Reading the interface between a minibinder and a thioesterase

The target was a thioesterase from Zhenpiania hominis, possibly a single domain of the protein.

Target sequence: MRPFYFIPYAGGSGATFNSYKKQFAPDIKFTVMELAGHGKRIMEDFFANMEELCEDVYGRIKNDVERAENPYYLGGHCMGAAAAMYVAERILKREEFPMPRAIIASGHGSLNAEKERLSTKSDPEIIEFLIREGGFFGDSLEEEMLELMIPIIRADSKVYEDFSFKKAPCLPVDMAVLYSENDRKTPREELEEWLTYSTRQVLYIPFQSNHYFLLHERDRYIDTVKKLDQYFTG

The starting design was a helical minibinder of 77 residues.

Starting sequence: GEQARLVNALADAMADAYFYFDDLDNDQVQEALDLGVALVEEIRANYVLDEDEERLYEISERAVAGLQVRLAERRRQ

This is the structural model for those sequences.
């Protein structure tokens, strides 16, 4: 079973992906890198910055990979895709264990693009964002429950929004770039920059829904990653 | 402070259980509820909250109560 170490988007939780783990089995072990202050780690303080996130994820992958000799994937969605690239840079520089077989990045345009500052918006503005971008909260009587998400959205977004690569990464690793044709955050010119982030193969795989296509097109996302695994191991 | 950390932990635990209820089994929901109840009691007993913390705490209390009902209903099915 080959691990796929998946770093969530802002506000993401392991609970979101419980059904994914079962559907990826037996060939892929979908391993959500739950962040401090989330889910099973809820009593830990939030990360202060991307460096803390990177060191935490790096260390957890290192400990897990040292126990297994299988190839693995590293990836994430939006914030998690940027974080995966930063972690991969760390793996390359430290040379303590092998690079991933491929990076599977989803829902992120240029790593150098200016970021919207969600972390500094008002509570009502964050709620509006969750309704507009989330699209998955159904009953209108439950809108006050969206306020429960505000602290974690603000904390995760700050970590992401304060982070910049000093120099755009260029890594000796195959990449798959998953995107939605209807995602305003991934214009074509920004997606094309991913060709410069790898000295190896970069595959582009389109989806149709919105920024959160991994949720709305769950079965297609899972099937795509399984096909990528067959491609990379075949 | 500590009270903010605890209120945020309460809110996050309840958000997970609330929005992903259908993805969690009964034991997982119960675990979240047990933590939520414990945090509600600790915060009530030991801390003074500012206006924003109090609002989030109150919403979290309603989520605890709602989840208890939803879990009880699911167990009867």
């Amino acid at each position: 079973m080959r691990p796929f170490y998946f770093i969530p988007y802002a506000g993401g939780s392991g609970a979101t992906f419980n059904s994914y783990k079962k559907q990826f089995a037996p060939d892929i072990k979908f391993t959500v890198m739950e962040l401090a202050g989330h889910g099973k780690r809820i009593m830990e303080d939030f990360f202060a910055n991307m460096e803390e996130l990177c060191e935490d994820v790096y260390g957890r992958i290192k400990n897990d990979v040292e126990r297994a000799e299988n190839p693995y994937y590293l990836g994430g969605h939006c914030m998690g895709a940027a974080a995966a690239m930063y972690v991969a840079e760390r793996i390359l520089k430290r040379e303590e264990f092998p690079m991933p077989r491929a990076i599977i990045a989803s829902g992120h345009g240029s790593l150098n693009a200016e970021k919207e500052r969600l972390s500094t918006k008002s509570d009502p503005e964050i709620i509006e964002f969750l309704i507009r971008e989330g699209g998955f909260f159904g009953d209108s009587l439950e809108e006050e429950m969206l306020e429960l998400m505000i602290p974690i959205i603000r904390a995760d977004s700050k970590v992401y929004e304060d982070f910049s690569f000093k120099k755009a990464p260029c890594l000796p690793v195959d990449m798959a770039v998953l995107y939605s044709e209807n995602d305003r955050k991934t214009p074509r010119e920004e997606l094309e920059e991913w060709l410069t982030y790898s000295t190896r193969q970069v595959l582009y795989i389109p989806f149709q829904s919105n920024h959160y296509f991994l949720l709305h097109e769950r079965d297609r996302y899972i099937d795509t990653v399984k096909k990528l695994d067959q491609y990379f191991t075949g | 402070g500590e009270q903010a950390r605890l209120v945020n932990a309460l809110a996050d635990a309840m958000a997970d259980a609330y929005f992903y209820f259908d993805d969690l089994d009964n034991d997982q929901v119960q675990e979240a509820l047990d933590l939520g109840v414990a945090l509600v009691e600790e915060i009530r007993a030991n801390y003074v909250l500012d206006e924003d913390e109090e609002r989030l705490y109150e919403i979290s209390e309603r989520a605890v109560a709602g989840l208890q009902v939803r879990l009880a209903e699911r167990r009867r099915q």

The site combined a helical surface of the target, including M145, L146, L148, M149 and P151, with a loop carrying I42 and M43 and a polar patch at S13, T16 and N18. The binder's first helix lay across all three, while its third helix met the target's E144 to P151 stretch. Every structure and binding outcome here was computed, not measured.

Round 1 changed Q to E at position 28, in the binder's second helix. The variant was predicted to bind more strongly than the starting design. Q28 had only grazed the target's N18, whereas E28 hydrogen-bonded to it, although the binder's Y20 lost its hydrogen bond to the target's T16. A carboxylate is a good acceptor for an asparagine amide, which may explain the gain. E28 was carried forward.

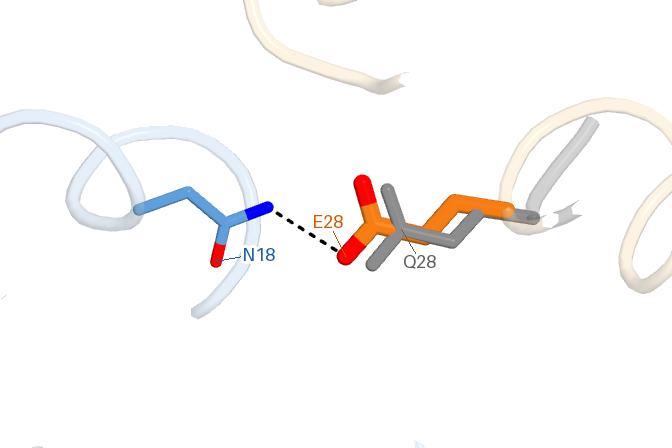
Q to E at binder position 28 beside the target's N18, with the old side chain gray, the new one orange and target residues blue. Only one of the repeated predictions is pictured each time, with dashes for its possible hydrogen bonds; the text goes by what most predictions agree on, which may be fewer bonds.

Round 2 changed A to Y at position 11 and D to M at position 12, both in the first helix. Predicted affinity fell far below that of the best design so far. Y11 kept alanine's contact with the target's L148 and added P151, while M12 kept the target's I42 and I152 and added G37 and F46. However, the binder's N8, A15 and Y18 lost their packing on the target's P151, M149 and E142, respectively. The larger side chains may have gained contacts at their neighbors' expense.

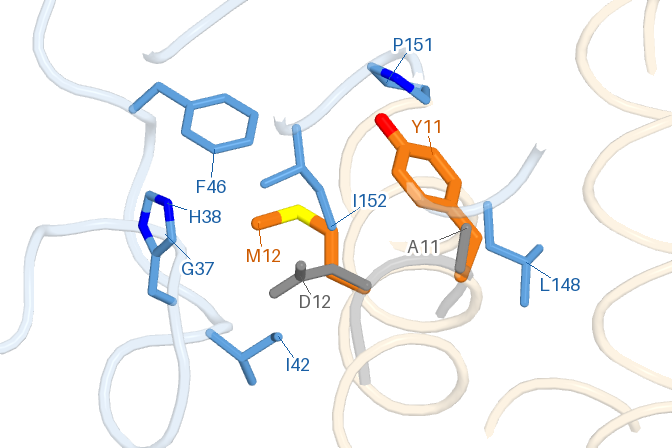
A to Y at position 11 and D to M at position 12, near the target's I42, F46, L148, P151 and I152.

Round 3 paired A to Y at position 11 with M to V at position 14. In the prediction, these mutations severely impaired binding. Y11 packed on the target's M145 and L148 and hydrogen-bonded to the M145 backbone, while V14 lost methionine's faint touch on L148. The binder shifted, making new contacts but giving up those of its R5, N8 and D12 with the target's M43, P151 and I42.

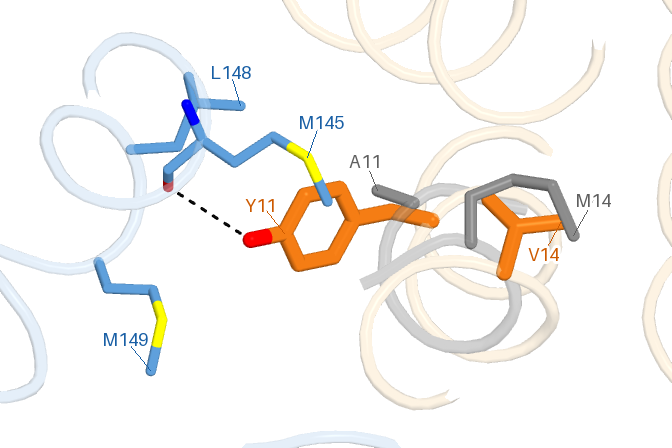
A to Y at position 11 and M to V at position 14, near the target's M145, L148 and M149, with the old binder laid onto the new pose.

Round 4 changed F to A at position 19, in the first helix. Predicted engagement with the target faded sharply. F19 had rested against the target's M145, L146 and M149, and with alanine the binder could not be placed reliably. A methyl group cannot cover the same hydrophobic surface as a phenyl ring, so this mutation probably removed an anchor.

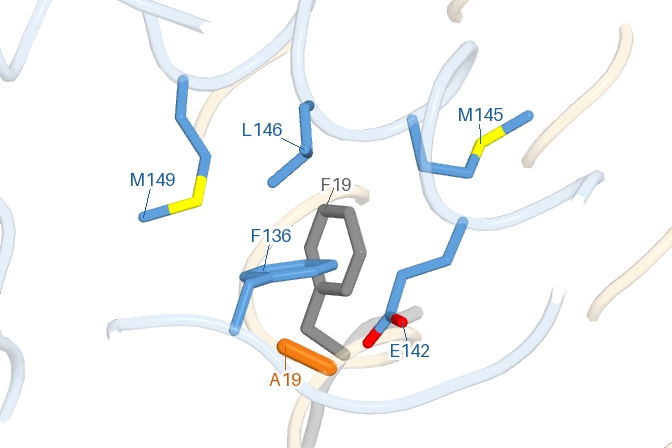
F to A at position 19, with the target's F136, E142, M145, L146 and M149.

Round 5 tested A to Y at position 11 alone. Against the best design so far, the variant was predicted to be a much weaker binder. Where alanine had packed only on the target's L148, tyrosine also reached M145 and M149 and hydrogen-bonded to the M145 backbone. The binder moved again, losing the same R5, N8 and D12 contacts as in round 3. Tyrosine was thus sufficient for a large loss, probably because its ring did not fit where the helix lay close to the target.

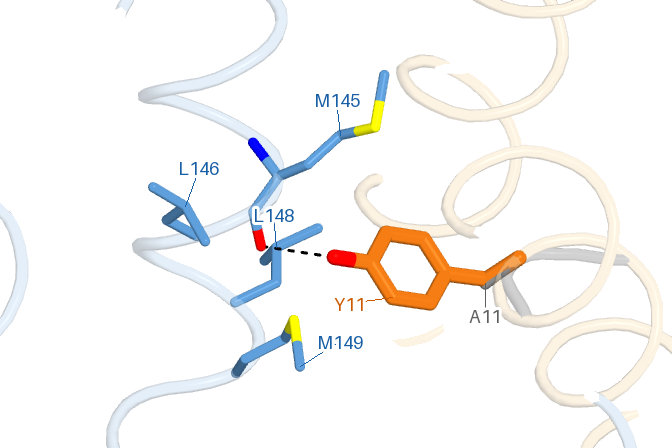
A to Y at position 11, near the target's M145, L146, L148 and M149, with the old binder laid onto the new pose.

Round 6 changed F to S at position 19 and A to M at position 63, in the third helix. Computed affinity dropped steeply. Both original residues had packed on the target's M145, and the variant had no dependable binding pose. Small, polar serine was unlikely to replace the ring, consistent with round 4, but the effect of M63 could not be separated.

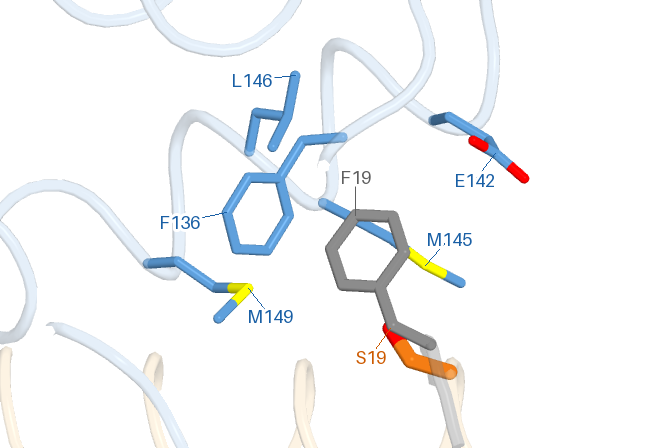
F to S at position 19, with the target's F136, E142, M145, L146 and M149.

Round 7 changed D to R at position 16, in the first helix, and L to G at position 39, in the second. Together they were predicted to impair binding greatly. D16 had hydrogen-bonded to the target's S13, but the long, positive R16 instead packed on G37, I42 and F46 and bonded to the backbone of I42 and E44. G39 lost leucine's packing on the target's M43, and glycine also tends to destabilize helices. The binder shifted, and either mutation could have been responsible.

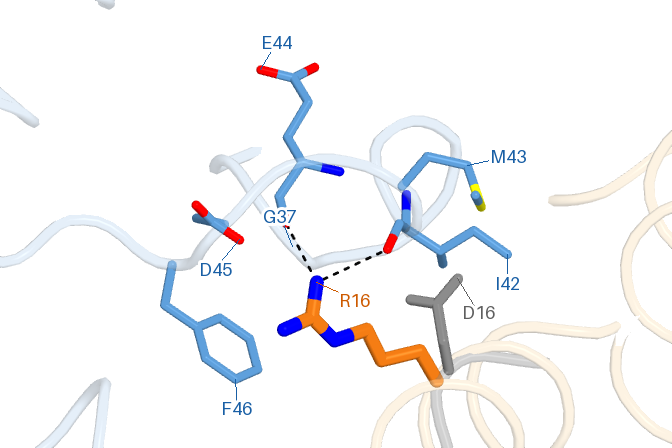
D to R at position 16, near the target's G37, I42, E44 and F46, with the old binder laid onto the new pose.

Round 8 changed Y to V at position 18, in the first helix. The variant's modelled hold on the target weakened markedly. Y18 had packed on the target's E142 and M145 and hydrogen-bonded to E142, whereas the valine variant found no credible pose. Valine lacks the ring's reach and its hydroxyl, and is less comfortable in a helix; any of these might have mattered.

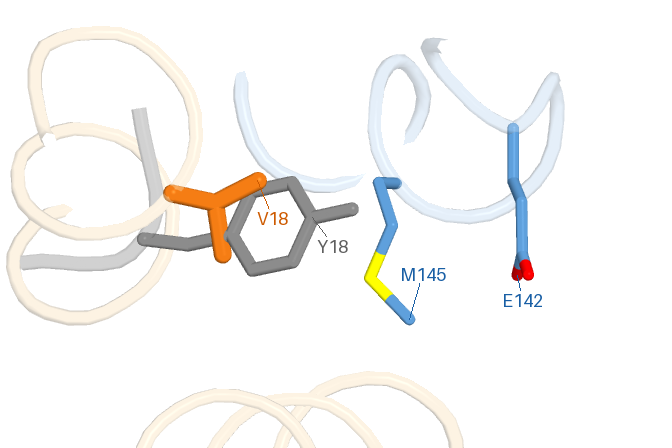
Y to V at position 18, with the target's E142 and M145.

Round 9 changed E to K at position 28 and A to V at position 63. This variant was expected to bind far less well than the best design so far, and its placement was uncertain. Lysine could not accept a hydrogen bond from the target's N18 as glutamate could, and valine added bulk where alanine had met the target's M145. Their separate contributions were unresolved.

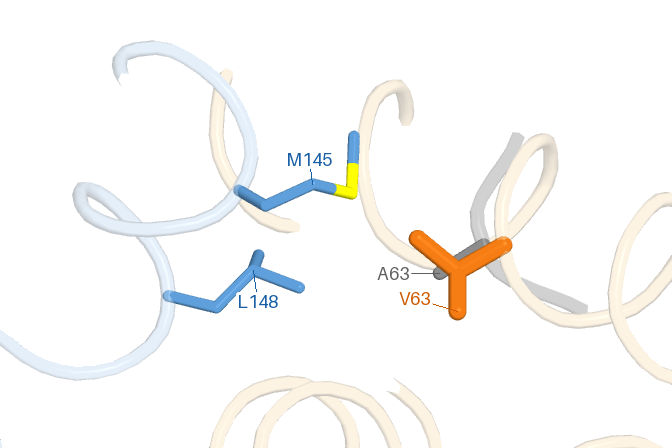
A to V at position 63, with the target's M145 and L148.

Round 10 changed A to V at position 9, in the first helix, and S to I at position 60, in the third. Predicted affinity was greatly diminished, with no reliable pose. A9 had only brushed the target's I42 and M43, and S60 its L148, so these contacts explained little. Larger, beta-branched side chains may have crowded the interface or disturbed the binder's helices.

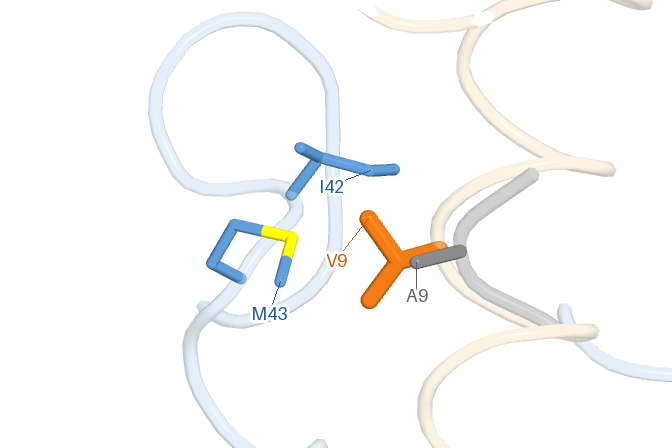
A to V at position 9, near the target's I42 and M43, with the variant laid onto the earlier design's pose.

Round 11 tested A to V at position 63 alone. The mutation was predicted to impair binding. Valine still packed on the target's M145, and the binder's R5 gained a salt bridge to the target's D45, but the binder lost Y18's packing on E142 and E28's hydrogen bond to N18. The extra bulk may have subtly altered how it sat. The loss was smaller than in round 9, suggesting that K28 had contributed there.

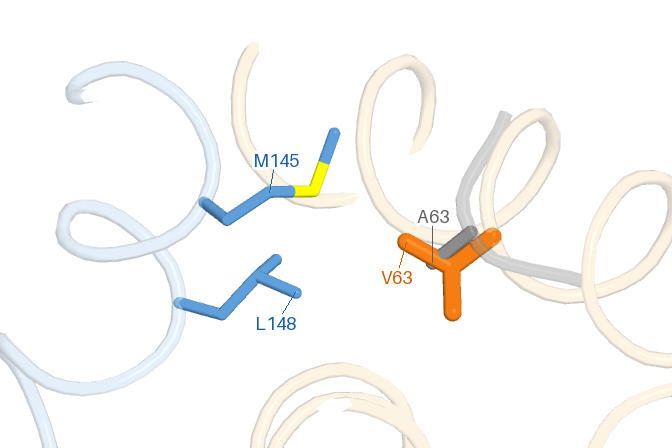
A to V at position 63, beside the target's M145 and L148.

Round 12 changed F to Y at position 19 and I to P at position 59, in the third helix. Predicted engagement fell away sharply, leaving no trustworthy pose. Tyrosine added a hydroxyl to a ring that had occupied a hydrophobic patch. Proline removed isoleucine's packing on the target's E144, M145, E147 and L148 and could have kinked the helix. The pair therefore did not show whether Y19 alone was tolerable.

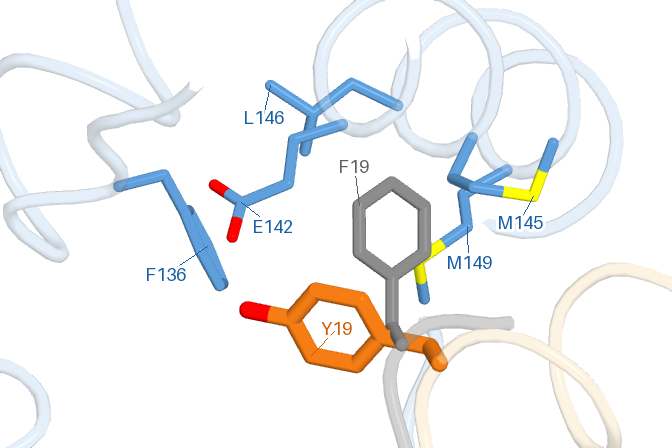
F to Y at position 19, with the target's F136, E142, M145, L146 and M149.

Round 13 changed D to M at position 12 and S to A at position 60. Against the best design so far, the variant was predicted to be a much stronger binder. M12 packed on the target's I42 and I152, as aspartate had, and A60 grazed the target's L148, as serine had. The binder's R5 gained a salt bridge to the target's D45, while its Y18 stopped packing on E142. These contacts hardly explained so large a gain. Methionine plausibly suited the two isoleucines better than a charged group did, and alanine favors helices, but neither mutation was isolated. In hindsight, round 2's loss probably came from Y11. Both M12 and A60 were carried forward.

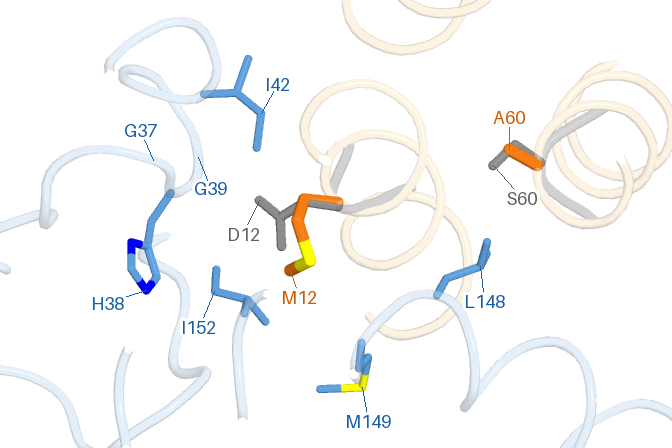
D to M at position 12 and S to A at position 60, near the target's I42, L148, M149 and I152.

Round 14 combined A to Y at position 11 with L to I at position 24, in the loop after the first helix. Computed affinity fell far below that of the best design so far. The binder's A11 had packed on the target's L148 and its L24 on the target's A15, but the variant could not be positioned with confidence. Given round 5, tyrosine was the likelier cause.

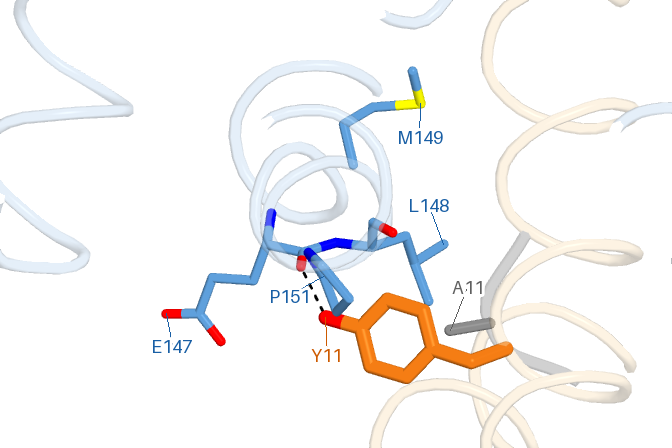
A to Y at position 11, with the target's E147, L148, M149 and P151.

Round 15 changed R to L at position 5, in the first helix, and L to Y at position 24. The pair was predicted to weaken binding. R5 had hydrogen-bonded to the target's M43 backbone and formed a salt bridge with D45, whereas L5 merely skimmed that loop. Y24 still packed on the target's A15, and the binder's F19 gained contact with the target's F137. Losing arginine's polar contacts was a plausible cause, though Y24 may have contributed.

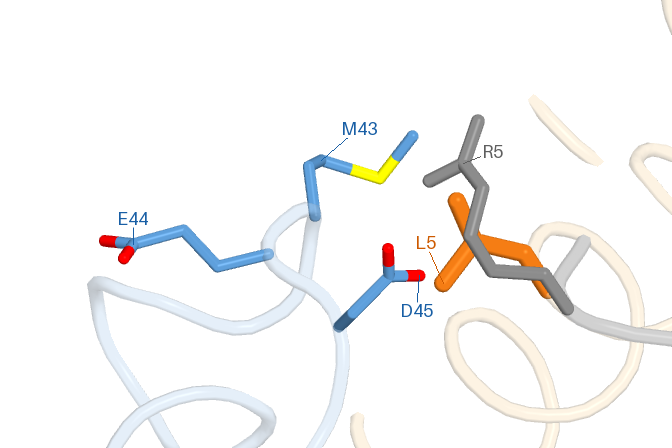
R to L at position 5, beside the target's M43, E44 and D45.

The best design overall came from round 13 and carried M12, E28 and A60. It had a confidently modelled interface and was predicted to bind far better than the starting design.

Final sequence: GEQARLVNALAMAMADAYFYFDDLDNDEVQEALDLGVALVEEIRANYVLDEDEERLYEIAERAVAGLQVRLAERRRQ

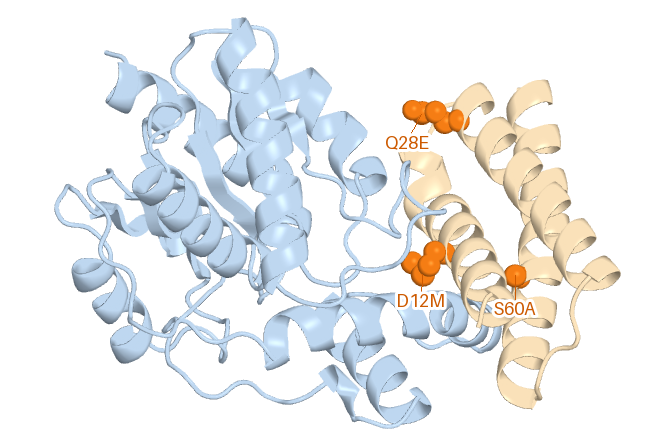
The final complex, with the target pale blue, the binder pale orange and the side chains that differ from the start as orange spheres.

The predictions favored a binder with aromatic residues at positions 18 and 19: Y18 against the target's M145, and F19 against its F136, M145, L146 and M149. They favored small alanines at positions 11 and 63, facing the target's L148 and M145, and M12 against the target's I42 and I152 in combination with A60. Glutamate was preferred at position 28, although its bond to N18 was not among the final model's contacts.

Around this core, the favored design kept the binder's R5 at the target's M43 and D45, D16 at S13, L39 at M43 and I59 at L148, though none was tested alone. Its E31, R55 and R62 formed untested salt bridges with the target's K40, E147 and E144. The predictions argued against shrinking the aromatic anchors or adding bulk at positions 11 and 63 and, less directly, against glycine or proline within the helices. Extra contacts at one residue were no advantage when the rest of the binder lost its fit.